# Nanobody design against a DUF1027 domain-containing protein

The surface covered by this nanobody (VHH) joined the target's N-terminal strand, the neighbouring strand and a nearby helix. The target was a DUF1027 domain-containing protein from the Terrabacteria group, possibly one domain of it. All structures and binding outcomes here came from computational prediction, not measurement.

Target sequence: MIIETEVGSFEIVKNYRDAFDITKFVERYVDVAFDRYTYIVGDMASDILRLRGFSQDPKGVNGYKKIPDYINESCNHNCPFYVLKRIKKEQVKV

Starting nanobody: QVQLQESGGGLVQAGGSLRLSCAASGSNLSNHPMGWYRQAPGKEREFVAGISSKGYKLYADSVKGRFTISRDNAKNTVYLQMNSLKPEDTAVYYCAVKRDPAAGFMALVTMRGLYWGQGTQVTVSS

Backbone model:
Amino acid sequence: MIIETEVGSFEIVKNYRDAFDITKFVERYVDVAFDRYTYIVGDMASDILRLRGFSQDPKGVNGYKKIPDYINESCNHNCPFYVLKRIKKEQVKV
Amino acid sequence: QVQLQESGGGLVQAGGSLRLSCAASGSNLSNHPMGWYRQAPGKEREFVAGISSKGYKLYADSVKGRFTISRDNAKNTVYLQMNSLKPEDTAVYYCAVKRDPAAGFMALVTMRGLYWGQGTQVTVSS
Repeated sequence: MIIETEVGSFEIVKNYRDAFDITKFVERYVDVAFDRYTYIVGDMASDILRLRGFSQDPKGVNGYKKIPDYINESCNHNCPFYVLKRIKKEQVKV
Repeated sequence: QVQLQESGGGLVQAGGSLRLSCAASGSNLSNHPMGWYRQAPGKEREFVAGISSKGYKLYADSVKGRFTISRDNAKNTVYLQMNSLKPEDTAVYYCAVKRDPAAGFMALVTMRGLYWGQGTQVTVSS
């Protein structure tokens, strides 16, 4: 499932318990905080959407392979969450 | 009552293009999420593309990069531009509108609470 927004295009990799709300995602998105990240995790652990970026480098401090540990530490059982993967646009030559 | 009428279907060769239109009558649908769906013979109806009232777009993986959804609120019409068509795109294509404009945009994928059009046949020959 692919979403297109003014903050970018993303593949919805995971959408546990229908957590993804595109309007709230766009409202919470801050370009200086998230543009560098390939993966964005949103969770509702405190009933408020929280976003966190993860890099495509699996061995980095914020590597995408740490997403499961982040969810286990930050979400209890049944916490709604989602994982987005950024898609590069083909018209980078502008 | 809201009525949805699809048009622009037909026979096209693989690699070709078609543009489908969905004209709405009986109500202004500019505040409503709308989507395109397809059903091949003997298969379940599947989501193809959706567009929110704010212009956010949603695509099934199978049509990524080939299909583009758009809307023209002045004409109460939604479009599906289909490029690089493949034989597996052969189906009856339906447009639909979410009855409740306050319902979640992602609910287009679950096909709940939709008002359906009549469908238009798209046939892609090799």

Numbering is sequential along each chain and follows no antibody scheme. The binder's CDR2 ran alongside target Ile2 and Glu4, while CDR3 reached target Ile12, Phe20 and Ile22. Each round made replacements in the parent sequence, the best binder so far, and was compared with it. Replacements were discarded unless noted.

## 1. Lys57Arg + Leu58Val + Tyr59Trp

Predicted affinity fell with Lys57Arg + Leu58Val + Tyr59Trp. In the parent, binder Lys57 and Tyr59 made backbone hydrogen bonds to target Glu4 and Ile2, and Leu58 rested on target Met1. The variant had no reliable placement, and no single replacement could be blamed.

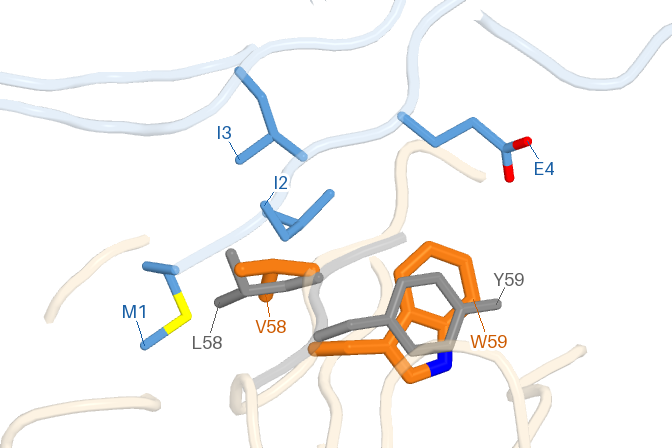
Tyr59Trp and Leu58Val by target Met1, Ile2, Ile3 and Glu4, with old side chains gray, new ones orange and target residues blue. Throughout, dashed lines are the polar contacts of just the one model drawn; the text goes by what most predictions agree on, which may be fewer bonds.

## 2. Tyr56Val

Tyr56Val was predicted to bind much more weakly. The tyrosine had spanned target Thr5, Glu6, Ile22 and Val26, bridging strand and helix. Valine was probably too short for that, although its position was uncertain.

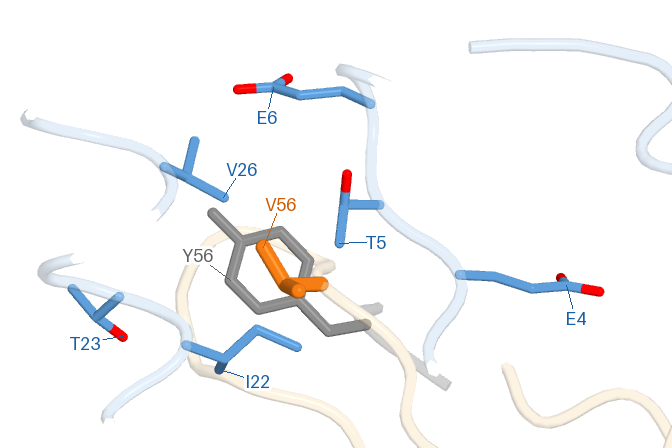
Tyr56Val by target Thr5, Glu6, Ile22 and Val26.

## 3. Tyr56Ser + Tyr59Lys + Met106Ile

With Tyr56Ser + Tyr59Lys + Met106Ile, predicted affinity fell sharply. The set removed the bridging ring, the ring against target Glu4 and the methionine touching target Ile12 and Phe20. No clear binding mode emerged, and the effects could not be separated.

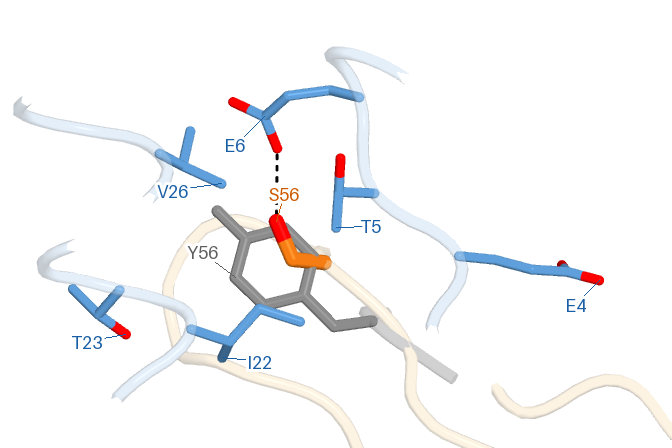
Tyr56Ser by target Thr5, Glu6, Ile22 and Val26.

## 4. Tyr59Trp

Tyr59Trp alone was expected to be a weaker binder. The tyrosine had lain against target Glu4 while its backbone bonded to target Ile2. The variant's placement was unresolved, but the bulkier indole may have disturbed that pairing.

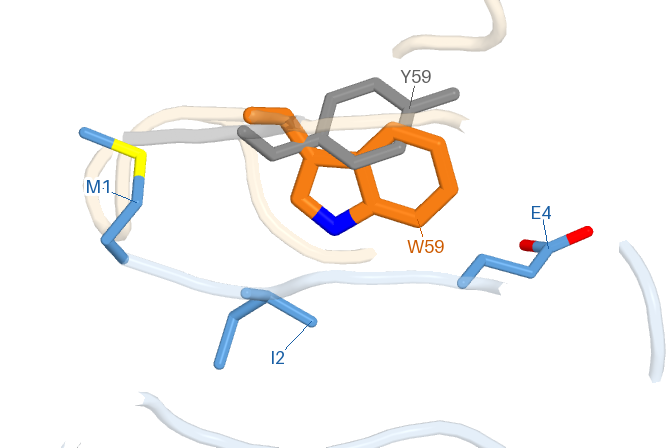
Tyr59Trp by target Met1, Ile2 and Glu4.

## 5. Tyr56Phe + Lys57Val + Leu58Arg

Tyr56Phe + Lys57Val + Leu58Arg brought a large fall in predicted affinity, with no dependable model of the complex. Phenylalanine preserved a ring at binder position 56, but arginine put a charge where leucine had met the nonpolar side chain of target Met1. That mismatch was one possible cause.

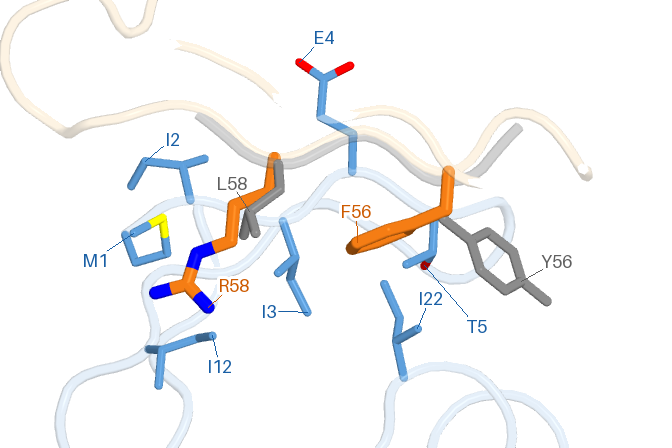
Tyr56Phe and Leu58Arg, overlaid on the parent's pose, by target Met1, Thr5 and Ile22.

## 6. Tyr56Ile

Tyr56Ile was expected to be a far weaker binder, and its orientation was unclear. Like valine, isoleucine is hydrophobic but lacks a broad, flat face. Covering the stretch from target Thr5 to Val26 seemed to take more than hydrophobicity.

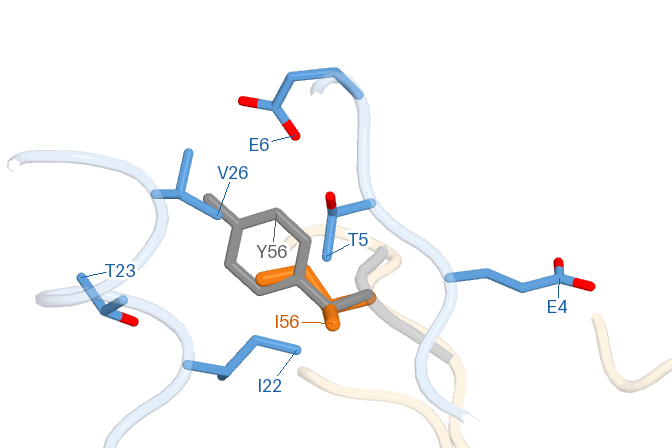
Tyr56Ile by target Thr5, Glu6, Ile22 and Val26.

## 7. Phe105Pro

Predicted affinity dropped steeply after Phe105Pro. The phenylalanine had leaned on target Ile22. Proline has little reach and restricts the backbone, so it may have reshaped CDR3, though the model was too uncertain to tell.

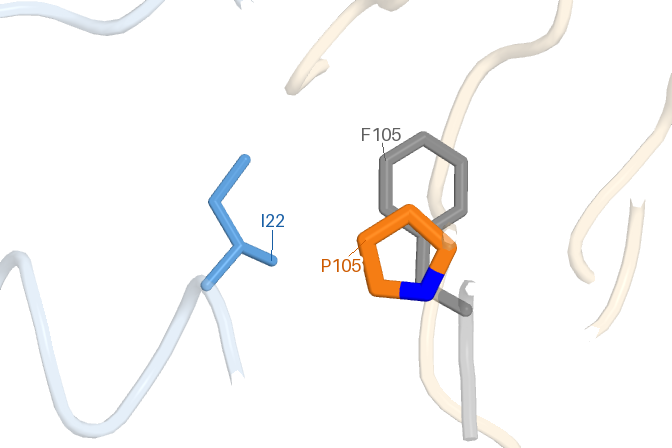
Phe105Pro, overlaid on the parent's pose, by target Ile22.

## 8. Lys54Gly

The Lys54Gly variant was predicted to bind far more weakly and could not be placed reliably. The lysine had only grazed target Thr23, so contacts did not explain the loss. A second glycine beside binder Gly55 may have loosened CDR2.

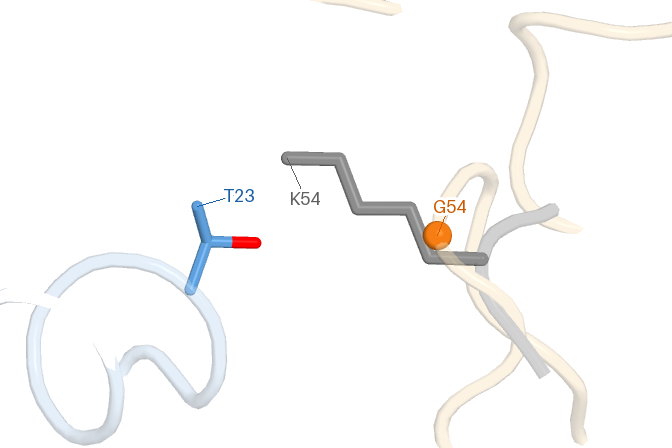
Lys54Gly by target Thr23.

## 9. Phe105Trp

Phe105Trp lowered predicted affinity. The contact with target Ile22 could no longer be established, perhaps because the larger ring system fitted poorly against the helix.

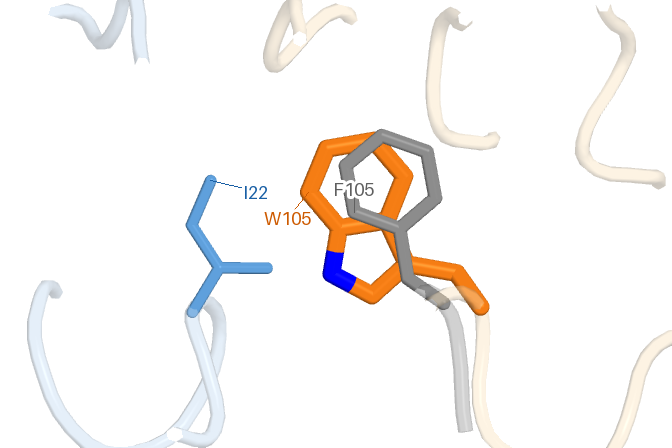
Phe105Trp by target Ile22.

## 10. Tyr59Ile

Tyr59Ile left predicted affinity about level, and the parent sequence stayed. Isoleucine kept the backbone hydrogen bond to target Ile2 but lost the packing against target Glu4. The backbone apparently mattered more here than the ring.

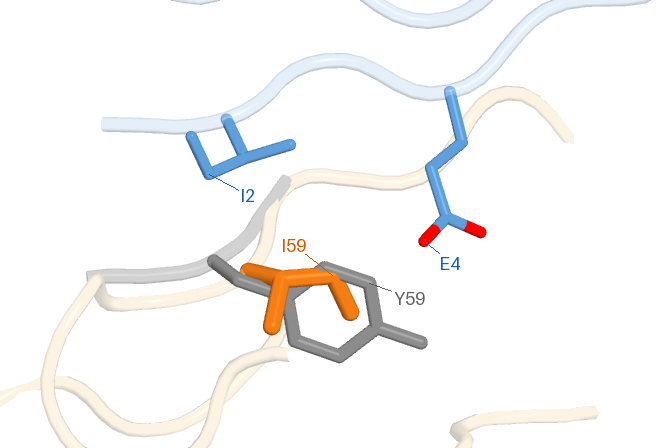
Tyr59Ile by target Ile2 and Glu4.

## 11. Phe105Tyr

Phe105Tyr was expected to be a much weaker binder. Tyrosine added only a hydroxyl to the ring that had touched target Ile22, yet the binding mode became uncertain. Extra length or polarity may have suited this hydrophobic patch badly.

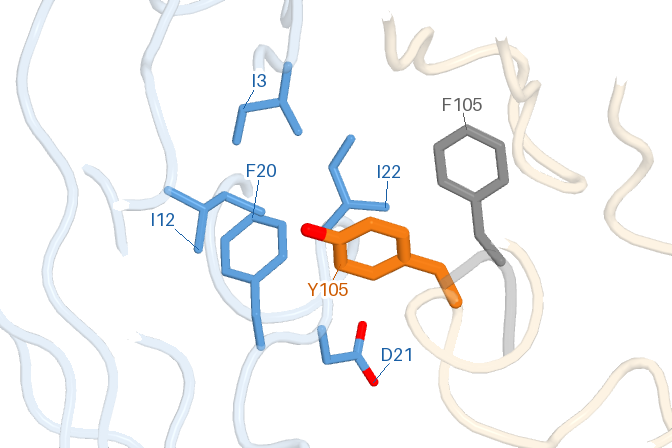
Phe105Tyr by target Ile12, Phe20 and Ile22.

## 12. Gly104Asp

Predicted affinity rose with Gly104Asp, which was carried into the parent sequence. Neither residue touched the target consistently, and binder Met106 lost its contact with target Ile12, so contacts did not account for the gain. Replacing glycine may have steadied CDR3.

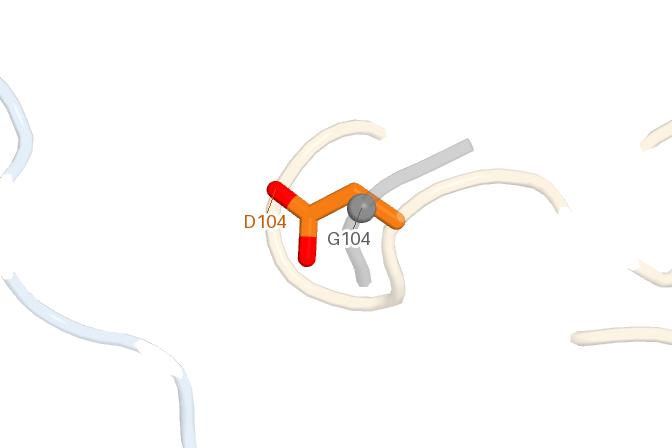
Gly104Asp, with no target residue close enough to be drawn.

## 13. Tyr56Met + Lys57Val + Leu58Pro

Tyr56Met + Lys57Val + Leu58Pro was predicted to bind far more weakly, without a settled orientation. The binder gave up its ring over target Thr5, Ile22 and Val26, and its leucine on target Met1. Proline may also have distorted the strand bonded to target Glu4.

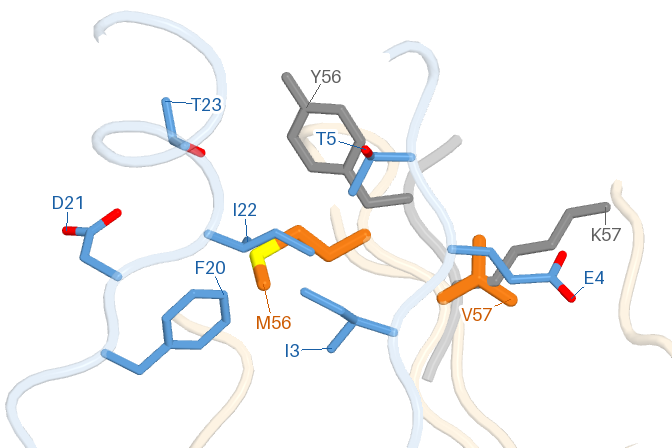
Tyr56Met and Lys57Val, overlaid on the parent's pose, by target Glu4, Thr5 and Ile22.

## 14. Met106Val

A large fall in predicted affinity followed Met106Val. The long, flexible methionine had reached target Phe20. Short, branched valine probably could not, although the modelled complex was unreliable.

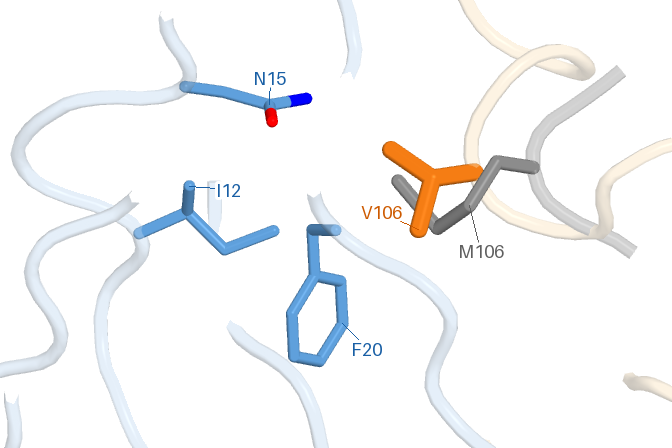
Met106Val by target Ile12, Asn15 and Phe20.

## 15. Leu58Asn + Tyr59Met + Phe105Asp

Leu58Asn + Tyr59Met + Phe105Asp was expected to be a far weaker binder. Polar side chains replaced the hydrophobic partners of target Met1 and Ile22, and the ring beside target Glu4 was removed. Any of these could have contributed, and no firm placement was found.

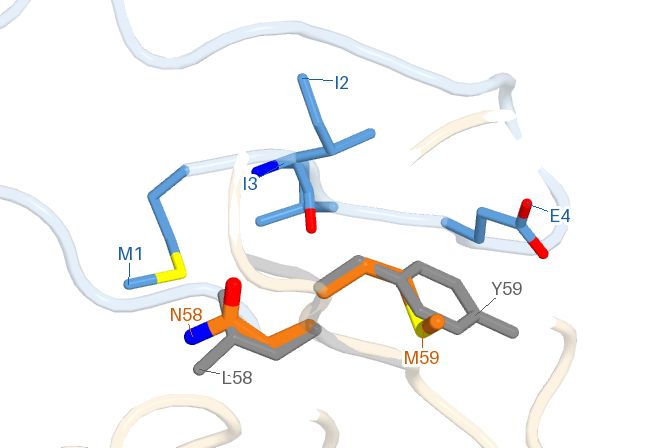
Leu58Asn and Tyr59Met, overlaid on the parent's pose, by target Met1, Ile2 and Glu4.

## 16. Leu58Ile + Ala102Gly + Asp104Ser

Predicted affinity fell with Leu58Ile + Ala102Gly + Asp104Ser, and the complex was poorly defined. Of the residues replaced, only Leu58 had a steady contact, with target Met1. Altered branching there or a looser CDR3 may have been responsible.

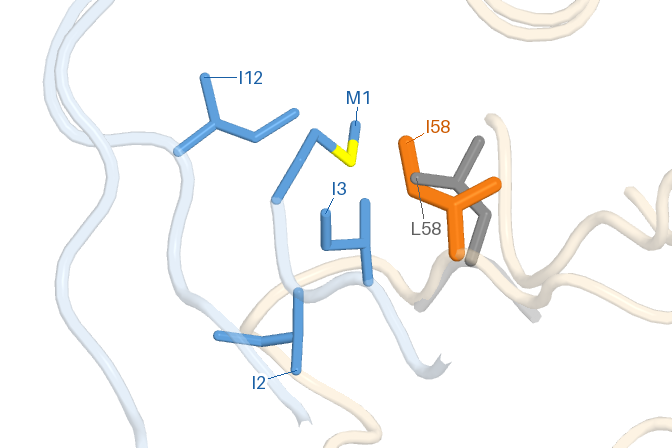
Leu58Ile by target Met1, Ile2, Ile3 and Ile12.

## 17. Gly55Leu + Tyr56Trp + Val109Leu

Gly55Leu + Tyr56Trp + Val109Leu was predicted to bind more tightly and became the parent sequence. Tryptophan kept the contacts with target Thr5, Ile22 and Val26, extended to Glu6 and Thr23, and hydrogen-bonded to Glu6.

Binder Leu55 only brushed target Glu4, as glycine had, and Leu109 met target Met1, as valine had. Binder Met106 gained contact with target Ile22. The broader ring plausibly helped, but no variant isolated it.

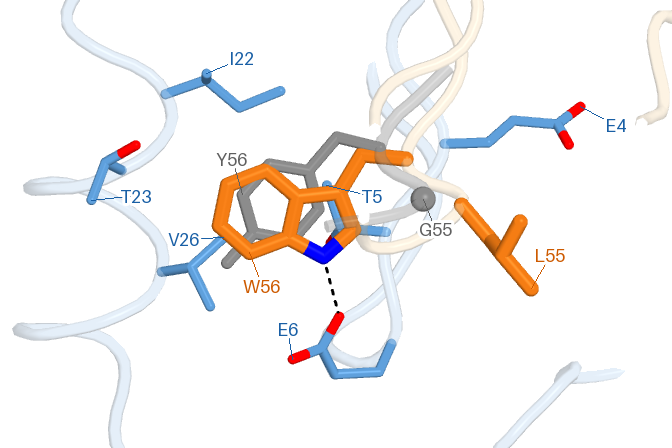
Tyr56Trp and Gly55Leu by target Glu4, Thr5, Glu6, Ile22, Thr23 and Val26.

## 18. Lys57Tyr + Leu58Trp + Tyr59Trp

Lys57Tyr + Leu58Trp + Tyr59Trp sharply reduced predicted affinity. The parent's segment had paired with target Ile2 and Glu4, with binder Leu58 against target Met1 and Ile3. The large rings may have crowded this edge, but their positions were uncertain.

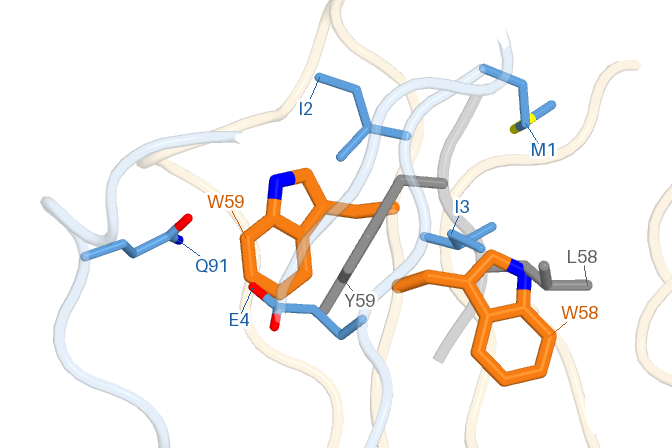
Tyr59Trp and Leu58Trp by target Met1, Ile2, Ile3 and Glu4.

## 19. Phe105Leu

Phe105Leu was predicted to bind much more tightly and was kept. Leucine retained the contact with target Ile22, while binder Asp104 newly touched target Asp21 and Ile22 and hydrogen-bonded to the Ile22 backbone. Binder Trp56 lost its packing against target Glu6. A smaller, still hydrophobic side chain may have let CDR3 settle closer to the helix.

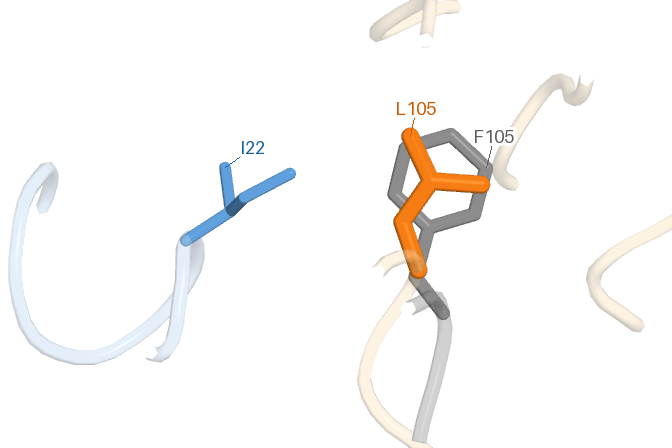
Phe105Leu by target Ile22.

## The resulting design

The best design carried Gly55Leu + Tyr56Trp + Gly104Asp + Phe105Leu + Val109Leu. It was expected to be a far stronger binder than the starting nanobody, and its interface was modelled with confidence.

Final sequence: QVQLQESGGGLVQAGGSLRLSCAASGSNLSNHPMGWYRQAPGKEREFVAGISSKLWKLYADSVKGRFTISRDNAKNTVYLQMNSLKPEDTAVYYCAVKRDPAADLMALLTMRGLYWGQGTQVTVSS

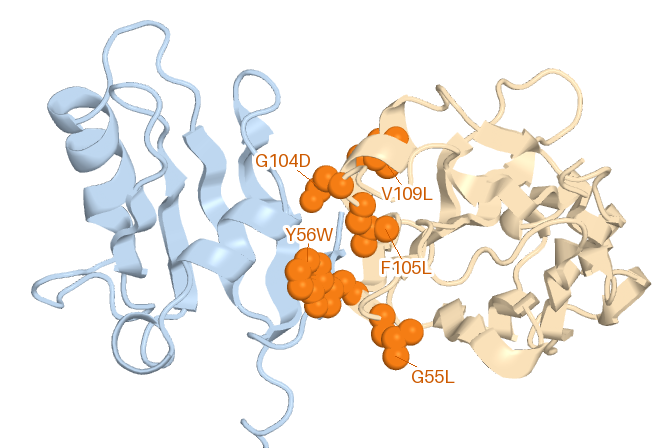
The whole final complex, with the target pale blue, the binder pale orange and side chains that differ from the start as orange spheres.

## What this target wants from a binder

Along the target's N-terminal strand, the predictions favored backbone pairing from binder positions 57 and 59 to target Glu4 and Ile2. Position 59 accepted tyrosine or isoleucine. Binder Phe47, Leu58 and Leu109 gave target Met1 hydrophobic surroundings, and binder Asp61 bonded to its backbone. Every variant that replaced Leu58 fared worse, though always with other changes.

At the helix, the predictions favored a broad aromatic residue at binder position 56, ending with tryptophan across target Thr5, Ile22, Thr23 and Val26. Leucine suited position 105, against target Ile22, and methionine suited 106, reaching target Ile12, Phe20 and Ile22. Binder Asp104 hydrogen-bonded to the backbone of target Ile22 and Thr23 and to the Thr23 side chain, despite the like charge of nearby target Asp21.

The predictions argued against glycine at binder position 54, valine or isoleucine at 56, tryptophan at 59, proline, tyrosine or tryptophan at 105, and valine at 106.